# Fitting a nanobody to a patch of mixed polarity

How does a binder cover a hydrophobic patch that is ringed by charges? This site on a DUF6630 domain-containing protein from Flavobacteriaceae posed that problem, with leucine, proline and phenylalanine lying among acids and lysines that are costly to strip of water.

The target sequence was: MGRIEPLLELAKLISEDDSFVSEVQLAENQPFNYLGQFERALQERGIHSAIPSLPWIAFVDGLARRDQLVELDWKDDPQELIATTMKLLKNHPEHEGLAEPIKKIEPFIDEDIEEFLPQLNAALKEFDVQLVWIDIDSDSYPLTILPSKNVDEAERLASEADYGSLKL

The starting nanobody was: QWQLVESGGGLVQAGGSLRLSCTASGFISDISYIGWYRQTAGNEREWVAFILKSGLTLYADSVKGRFTISRDNAKNTVYLQMNSLKPEDTAVYYCAAALTGETRFSWGQGTPVTVSS

The predicted pose of the binder on its target:
Amino acid sequence: MGRIEPLLELAKLISEDDSFVSEVQLAENQPFNYLGQFERALQERGIHSAIPSLPWIAFVDGLARRDQLVELDWKDDPQELIATTMKLLKNHPEHEGLAEPIKKIEPFIDEDIEEFLPQLNAALKEFDVQLVWIDIDSDSYPLTILPSKNVDEAERLASEADYGSLKL
Amino acid sequence: QWQLVESGGGLVQAGGSLRLSCTASGFISDISYIGWYRQTAGNEREWVAFILKSGLTLYADSVKGRFTISRDNAKNTVYLQMNSLKPEDTAVYYCAAALTGETRFSWGQGTPVTVSS
């Protein structure tokens, strides 16, 4: 059984948008209203009822609707992680100047996203940012980007909420 | 308070070399990464090179192989050795740095470089 208060704190840590926090809260407090409002997106995930993890799904989908999360498929080319990083940095104007230097990190690109992600993050940490995987227990990688200073708190809050896994 | 001070700009013939310096002065905490941008009139600043706290160096394609960035931590100074200069390298060169834990750049005032044909 998840705890909504830590999840709402996590939502506030990641996004300034009060409507995002309200959407996550709606998924917990009025799950049938959430299901009705976001039916199309949830059906694409095979979600047809008020499952216990619905607030975690709302967290992922809410960030994605606001261009603050990109979800890669397990089959996607690992080079898509670089494009994903560029897109996420663009939504943080203070980091926009980092797009070209980050492209020039010529990493050893692994065959798999899961193997490449830690290598890319090691390089991103040199710029005080890193990708964070919001694991919804699917064949996908919902990814957001955080300032490195916020990652420990985000991981703690996700663990306390216990709806799903935040992986580094 | 602290500031970045560039030096070493000037006029040079094509094929020549210049060495730019950027010194961080005043009260300073750790610098996380530092590098160079350049700007021509009427255009956006263009990234040139960075050196990271780890010592990793990164270069724009237009300068890779010709420019070398290096750092002297004892002097809080970063150097840009510019060899095989071309007229298209003509620009004002700006030093940019970020302190550890901060995301905003601090900028120098710029040093002009002119490469004549």
């Amino acid at each position: 059984m998840g705890r909504i208060e830590p999840l709402l704190e996590l939502a506030k840590l990641i996004s300034e948008d009060d409507s995002f926090v309200s959407e996550v809260q709606l998924a917990e407090n009025q799950p049938f209203n959430y299901l009705g409002q976001f039916e199309r997106a949830l059906q694409e995930r095979g979600i047809h009822s008020a499952i216990p993890s619905l607030p975690w799904i709302a967290f992922v989908d809410g960030l994605a609707r606001r261009d603050q999360l990109v979800e890669l498929d397990w089959k996607d080319d690992p080079q898509e992680l670089i494009a994903t990083t560029m897109k996420l940095l663009k939504n943080h104007p203070e980091h926009e100047g980092l797009a070209e230097p980050i492209k020039k990190i010529e990493p050893f690109i692994d065959e798999d996203i899961e193997e490449f992600l830690p290598q890319l993050n090691a390089a991103l940490k040199e710029f005080d940012v890193q990708l964070v995987w919001i694991d919804i227990d699917s064949d996908s990688y919902p990814l957001t980007i955080l300032p490195s200073k916020n990652v420990d708190e985000a991981e703690r809050l996700a663990s306390e909420a216990d709806y799903g896994s935040l992986k580094l | 308070q602290w500031q970045l001070v560039e030096s070493g700009g000037g006029l040079v013939q094509a094929g020549g070399s210049l060495r730019l310096s950027c010194t961080a002065s005043g009260f300073i905490s750790d610098i996380s990464y530092i590098g160079w941008y350049r700007q021509t009139a009427g255009n956006e600043r263009e990234w040139v090179a960075f050196i990271l706290k780890s010592g990793l160096t990164l270069y724009a394609d237009s300068v890779k192989g010709r420019f070398t960035i290096s750092r002297d931590n004892a002097k809080n100074t970063v150097y840009l050795q510019m060899n095989s200069l071309k007229p298209e390298d003509t620009a004002v060169y700006y030093c940019a740095a970020a302190l550890t834990g901060e995301t905003r750049f601090s900028w120098g005032q710029g040093t002009p470089v002119t490469v004549s044909s």

Every structure and outcome here was predicted by a structural model, and none was verified by experiment. Residues are numbered sequentially, without an antibody scheme.

At the start, the nanobody's Tyr33, Phe50, Leu52 and Leu58 surrounded target Phe127. Its framework met the target from Gly97 to Lys104, and its CDR3 reached target His95, Leu98 and Asp128.

## 1. S32T, Y33F and T103F

The first candidate combined S32T and Y33F in CDR1 with T103F in CDR3, and by the model it was less likely to bind than the start. Binder Tyr33 had rested on target Leu98 and Phe127, Thr103 had met His95, and Ser32 had grazed Glu126 and Asp128. The variant could not be placed reliably, so no single substitution could be blamed.

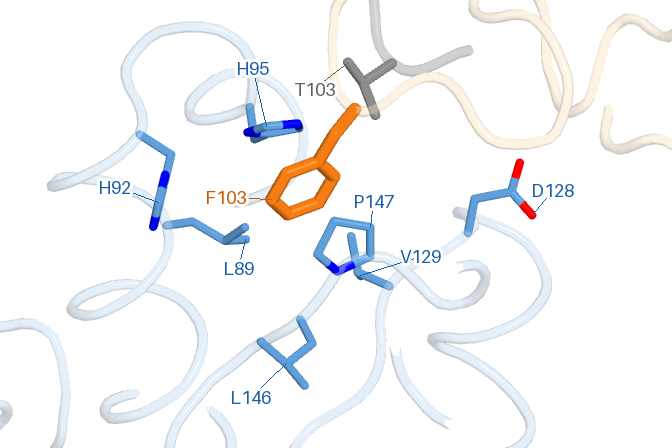
T103F is shown near target His95, Val129 and Pro147, with the old side chain gray, the new one orange and target residues blue. Each close-up shows one of several predicted models, with close polar atoms joined by dashes; the text goes by what most predictions agree on, which may be fewer bonds.

## 2. L56R

L56R, in CDR2, was expected to help. The leucine had found no steady partner, whereas arginine formed a salt bridge with target Glu126 and a hydrogen bond to the Ile105 backbone. A long, positive side chain probably suited this acidic rim, and the candidate became the current lead.

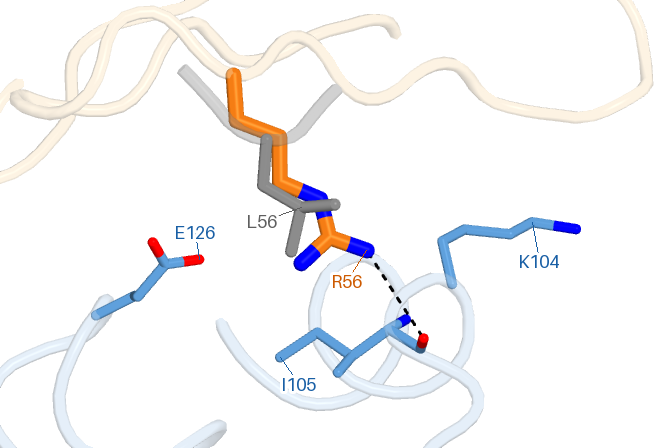
L56R is shown with target Lys104, Ile105 and Glu126.

## 3. G101D and F105L

Two CDR3 substitutions, G101D and F105L, together made binding more likely in the model. Binder Gly101 had hydrogen-bonded through its backbone to target Asp128, while aspartate only brushed Lys149. Binder Phe105 had lain against target Gly97 and Leu98, while leucine made no lasting contact. These losses did not explain the gain, but both substitutions were carried forward.

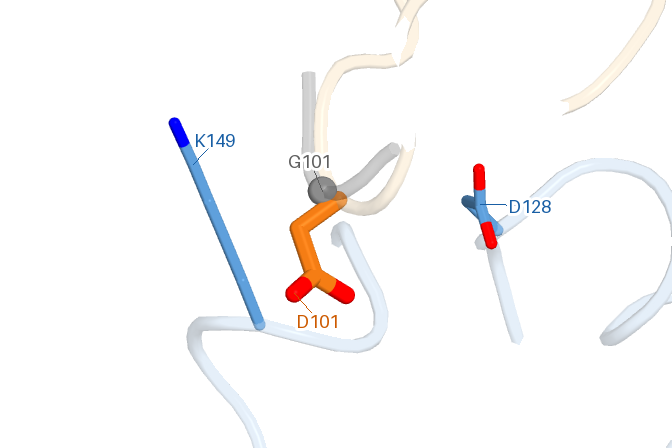
G101D is shown beside target Asp128 and Lys149.

## 4. T103F

With T103F alone, the model judged binding less likely than for the current lead. This CDR3 threonine had touched target Pro147. Phenylalanine kept that contact, added His95, Asp128 and Lys149, and made a backbone hydrogen bond to His95. The broader footprint left the setback unexplained, and the substitution was dropped.

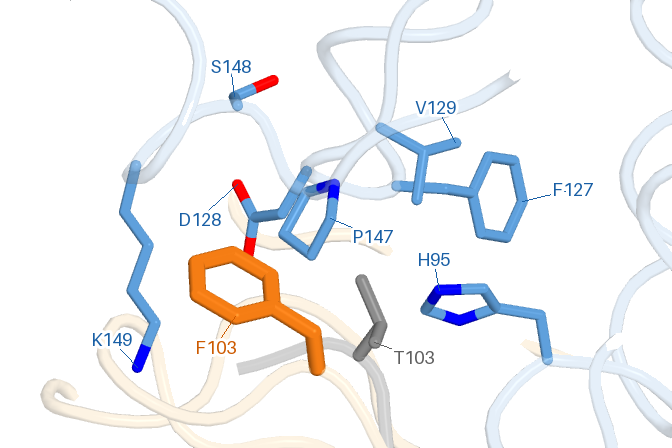
T103F is shown among target His95, Asp128, Pro147 and Lys149.

## 5. D101G and T103F

Pairing D101G with T103F was expected to hurt greatly. In the current lead, Asp101 had skimmed target Lys149 and Thr103 had leaned on Pro147, but this candidate had no dependable pose to compare. Glycine may have loosened CDR3 in this particular sequence, though that was only a guess.

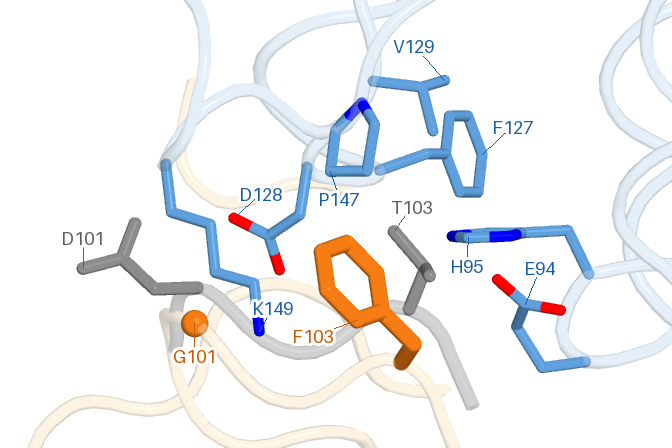
T103F and D101G are shown with target His95, Asp128, Pro147 and Lys149.

## 6. Y33R

Y33R, in CDR1, lowered the modelled likelihood of binding. Arginine stayed against target Phe127, hydrogen-bonded to its backbone and formed a salt bridge with Asp128, but it lost tyrosine's contact with Leu98. The polar gains apparently could not replace a ring spanning both hydrophobic residues, so tyrosine stayed.

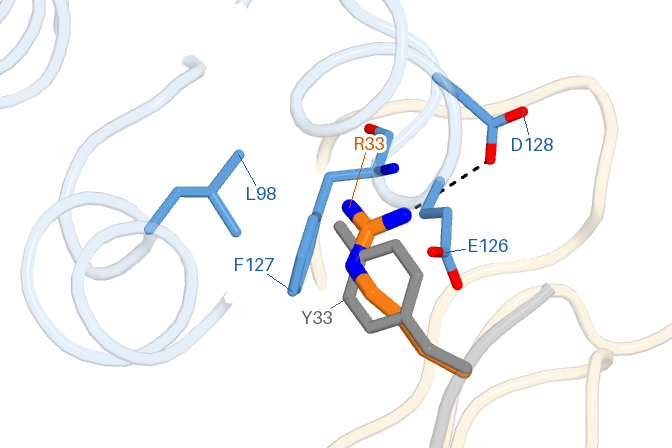
Y33R is shown with target Leu98, Phe127 and Asp128.

## 7. S32T

S32T added just a methyl group to CDR1 and was expected to hurt. Serine and threonine both hydrogen-bonded to target Asp128, and threonine also pressed against it. A methyl beside a carboxylate may have been unwelcome, although the contacts showed no clear penalty. Serine was retained.

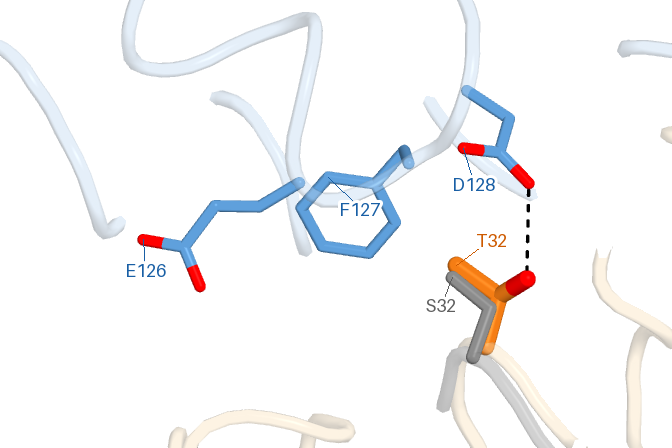
S32T is shown near target Glu126, Phe127 and Asp128.

## 8. F50M and L58M

The candidate carrying F50M and L58M in CDR2 was far less likely to bind, by the model. Binder Phe50 had covered target Pro101 and Phe127, and binder Leu58 had covered Lys104 and Phe127. With methionines, no convincing complex emerged. Their flexibility perhaps blurred a well-shaped surface, but their separate effects remained unknown.

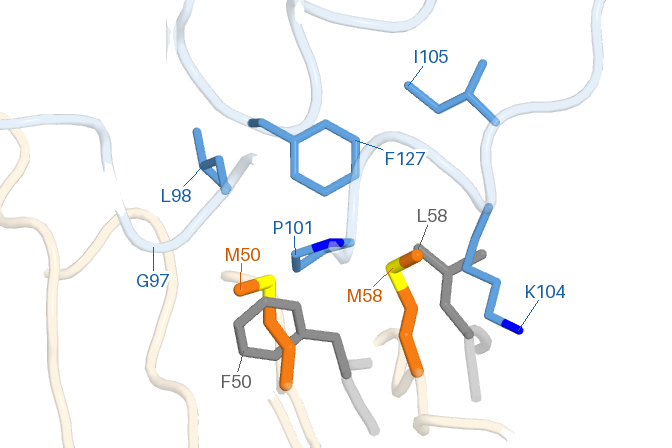
L58M and F50M are shown with target Pro101, Lys104 and Phe127.

## 9. Y33V

Back in CDR1, the model expected Y33V to hurt. Valine still reached target Phe127 but, like arginine, missed Leu98. Hydrophobic character alone seemed insufficient without the reach of a ring, and the current lead stood.

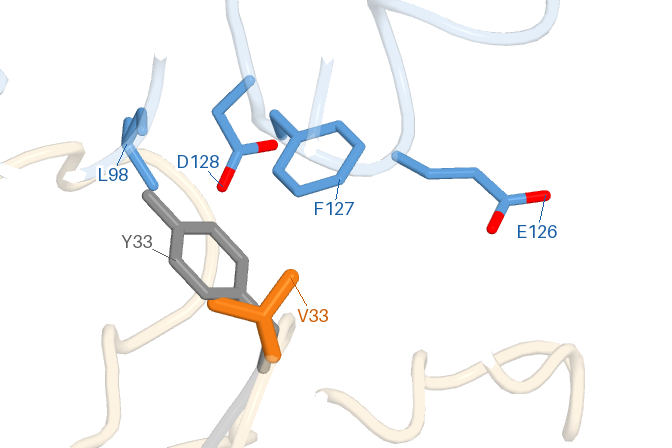
Y33V is shown with target Leu98 and Phe127.

## 10. Y33I, E102Y and T103Q

Y33I in CDR1, with E102Y and T103Q in CDR3, left the nanobody less likely to bind in the model. Isoleucine held target Phe127 without Leu98. Binder Tyr102 grazed target Asp128 but lost glutamate's faint contact with Lys149, and Gln103 traded packing on target Pro147 for glancing contacts. Binder Leu105 did gain target Gly97. The missing ring fitted the earlier pattern, but could not be singled out.

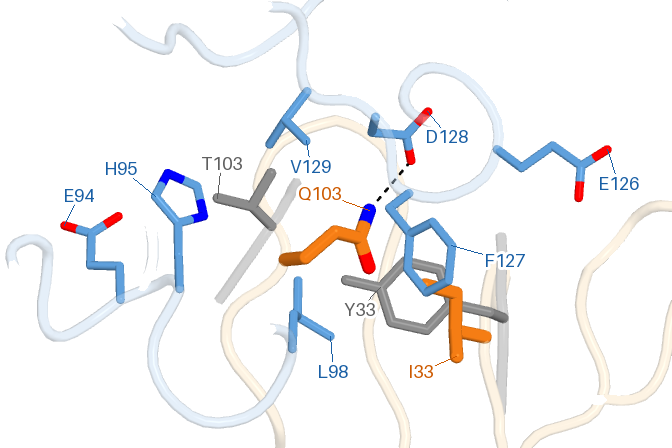
T103Q and Y33I are shown among target His95, Leu98, Phe127 and Asp128.

## 11. Y33F, D101G and T103F

Together, Y33F, D101G and T103F left the predicted chance of binding about unchanged. Binder Phe33 spanned target Leu98 and Phe127, and Gly101 regained its backbone bond to Asp128. Binder Phe103 nestled among target Leu89, His95, Leu98, Ile102, Phe127, Val129 and Pro147. Elsewhere, binder Phe50 and Leu105 reached target Leu98, and Arg104 paired with target Glu94.

Only the hydroxyl at binder position 33 separated this candidate from the fifth, so its removal was expected to help in that setting. The current lead nevertheless stayed in place.

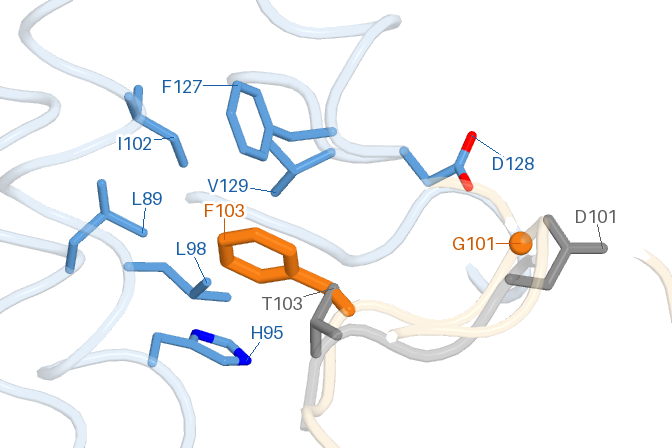
T103F and D101G are shown with target Leu89, His95, Leu98, Ile102 and Asp128.

## 12. L52K, L58T and L99P

L52K and L58T in CDR2, with L99P in CDR3, were expected to hurt badly. Binder Leu52 and Leu58 had flanked target Phe127, while Leu99 had scarcely met Asp128. The model found no trustworthy arrangement for the variant. Losing hydrophobic cover was a plausible cause, though proline might also have distorted the loop.

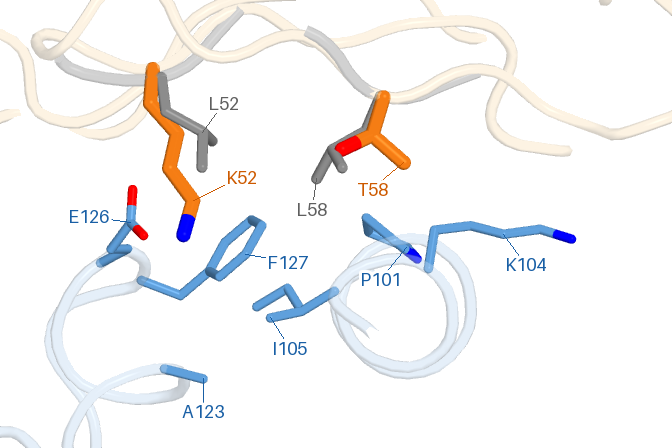
L52K and L58T are laid onto the earlier design's pose, near target Lys104, Glu126 and Phe127.

## 13. R56F

By the model, R56F made binding far less likely. It removed the CDR2 charge that had paired with target Glu126, and no reliable pose remained. Since arginine outperformed both leucine and phenylalanine here, charge and hydrogen bonding probably mattered more than bulk.

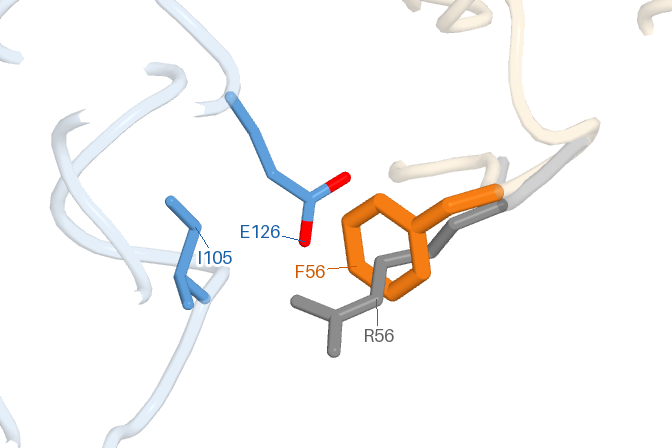
R56F is laid onto the earlier design's pose, beside target Ile105 and Glu126.

## 14. D101G, T103F and R104P

The CDR3 combination of D101G, T103F and R104P was expected to help. The backbone of binder Gly101 hydrogen-bonded to target Asp128 and Lys149. Where threonine had met target Pro147, Phe103 also covered Glu94, His95, Leu98, Asp128 and Val129. Binder Pro104 lay against target Glu94, as arginine had, and Leu105 gained target Leu98.

Only R104P distinguished this candidate from the fifth, so proline made the difference in this background, perhaps by stiffening the loop around the ring. All three substitutions entered the current lead.

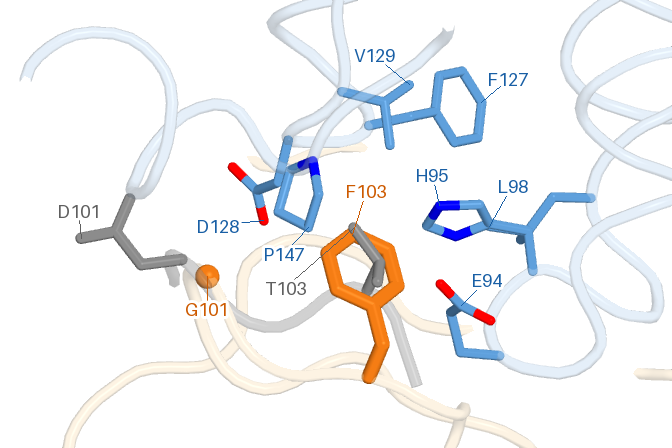
T103F and D101G are shown among target Glu94, His95, Leu98, Asp128 and Pro147.

## 15. I28L and A98P

I28L in CDR1 and A98P in CDR3 were expected neither to help nor to hurt. Binder position 28 had no steady contact either way, and Pro98 just brushed target Asp128. Binder Glu102 gained a salt bridge with target Lys149, but Gly101 lost its backbone bonds and Leu105 left target Leu98. These shifts may have cancelled out, and neither substitution was kept.

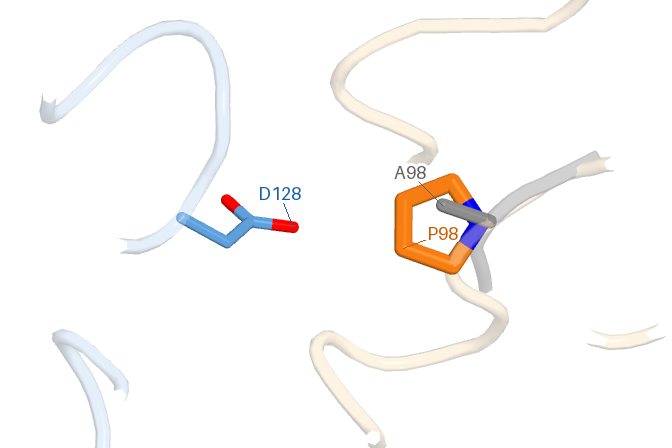
A98P is shown beside target Asp128.

## What the target asked of a binder

The best design overall was candidate 14: QWQLVESGGGLVQAGGSLRLSCTASGFISDISYIGWYRQTAGNEREWVAFILKSGRTLYADSVKGRFTISRDNAKNTVYLQMNSLKPEDTAVYYCAAALTGEFPLSWGQGTPVTVSS

It carried L56R, T103F, R104P and F105L, with position 101 back at glycine. The model placed it confidently and judged it far more likely to bind than the start.

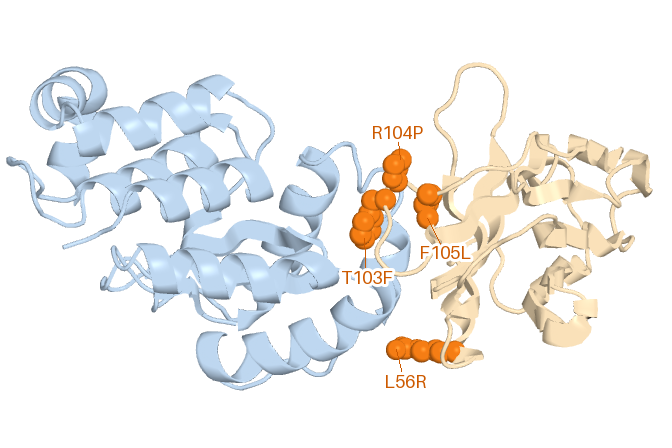
The whole final complex is shown with the target pale blue, the binder pale orange and side chains that differ from the start as orange spheres.

The predictions favored a hydrophobic collar around target Phe127, built from binder Phe50, Leu52, Leu58 and an aromatic ring at position 33 that also reached target Leu98. At the rim they favored arginine at binder position 56, near target Ile105 and Glu126, and serine at 32, facing Asp128. Binder Tyr37, Trp47, Ser54 and Asp61 also supported the interface, but were never varied.

In CDR3, the predictions favored Gly101, Phe103 and Pro104 as a set, since the ring alone was expected to hurt. They argued against giving up the ring at 33, branching at 32 or a hydrophobic residue at 56, and against combinations that put flexible or polar side chains into the CDR2 collar.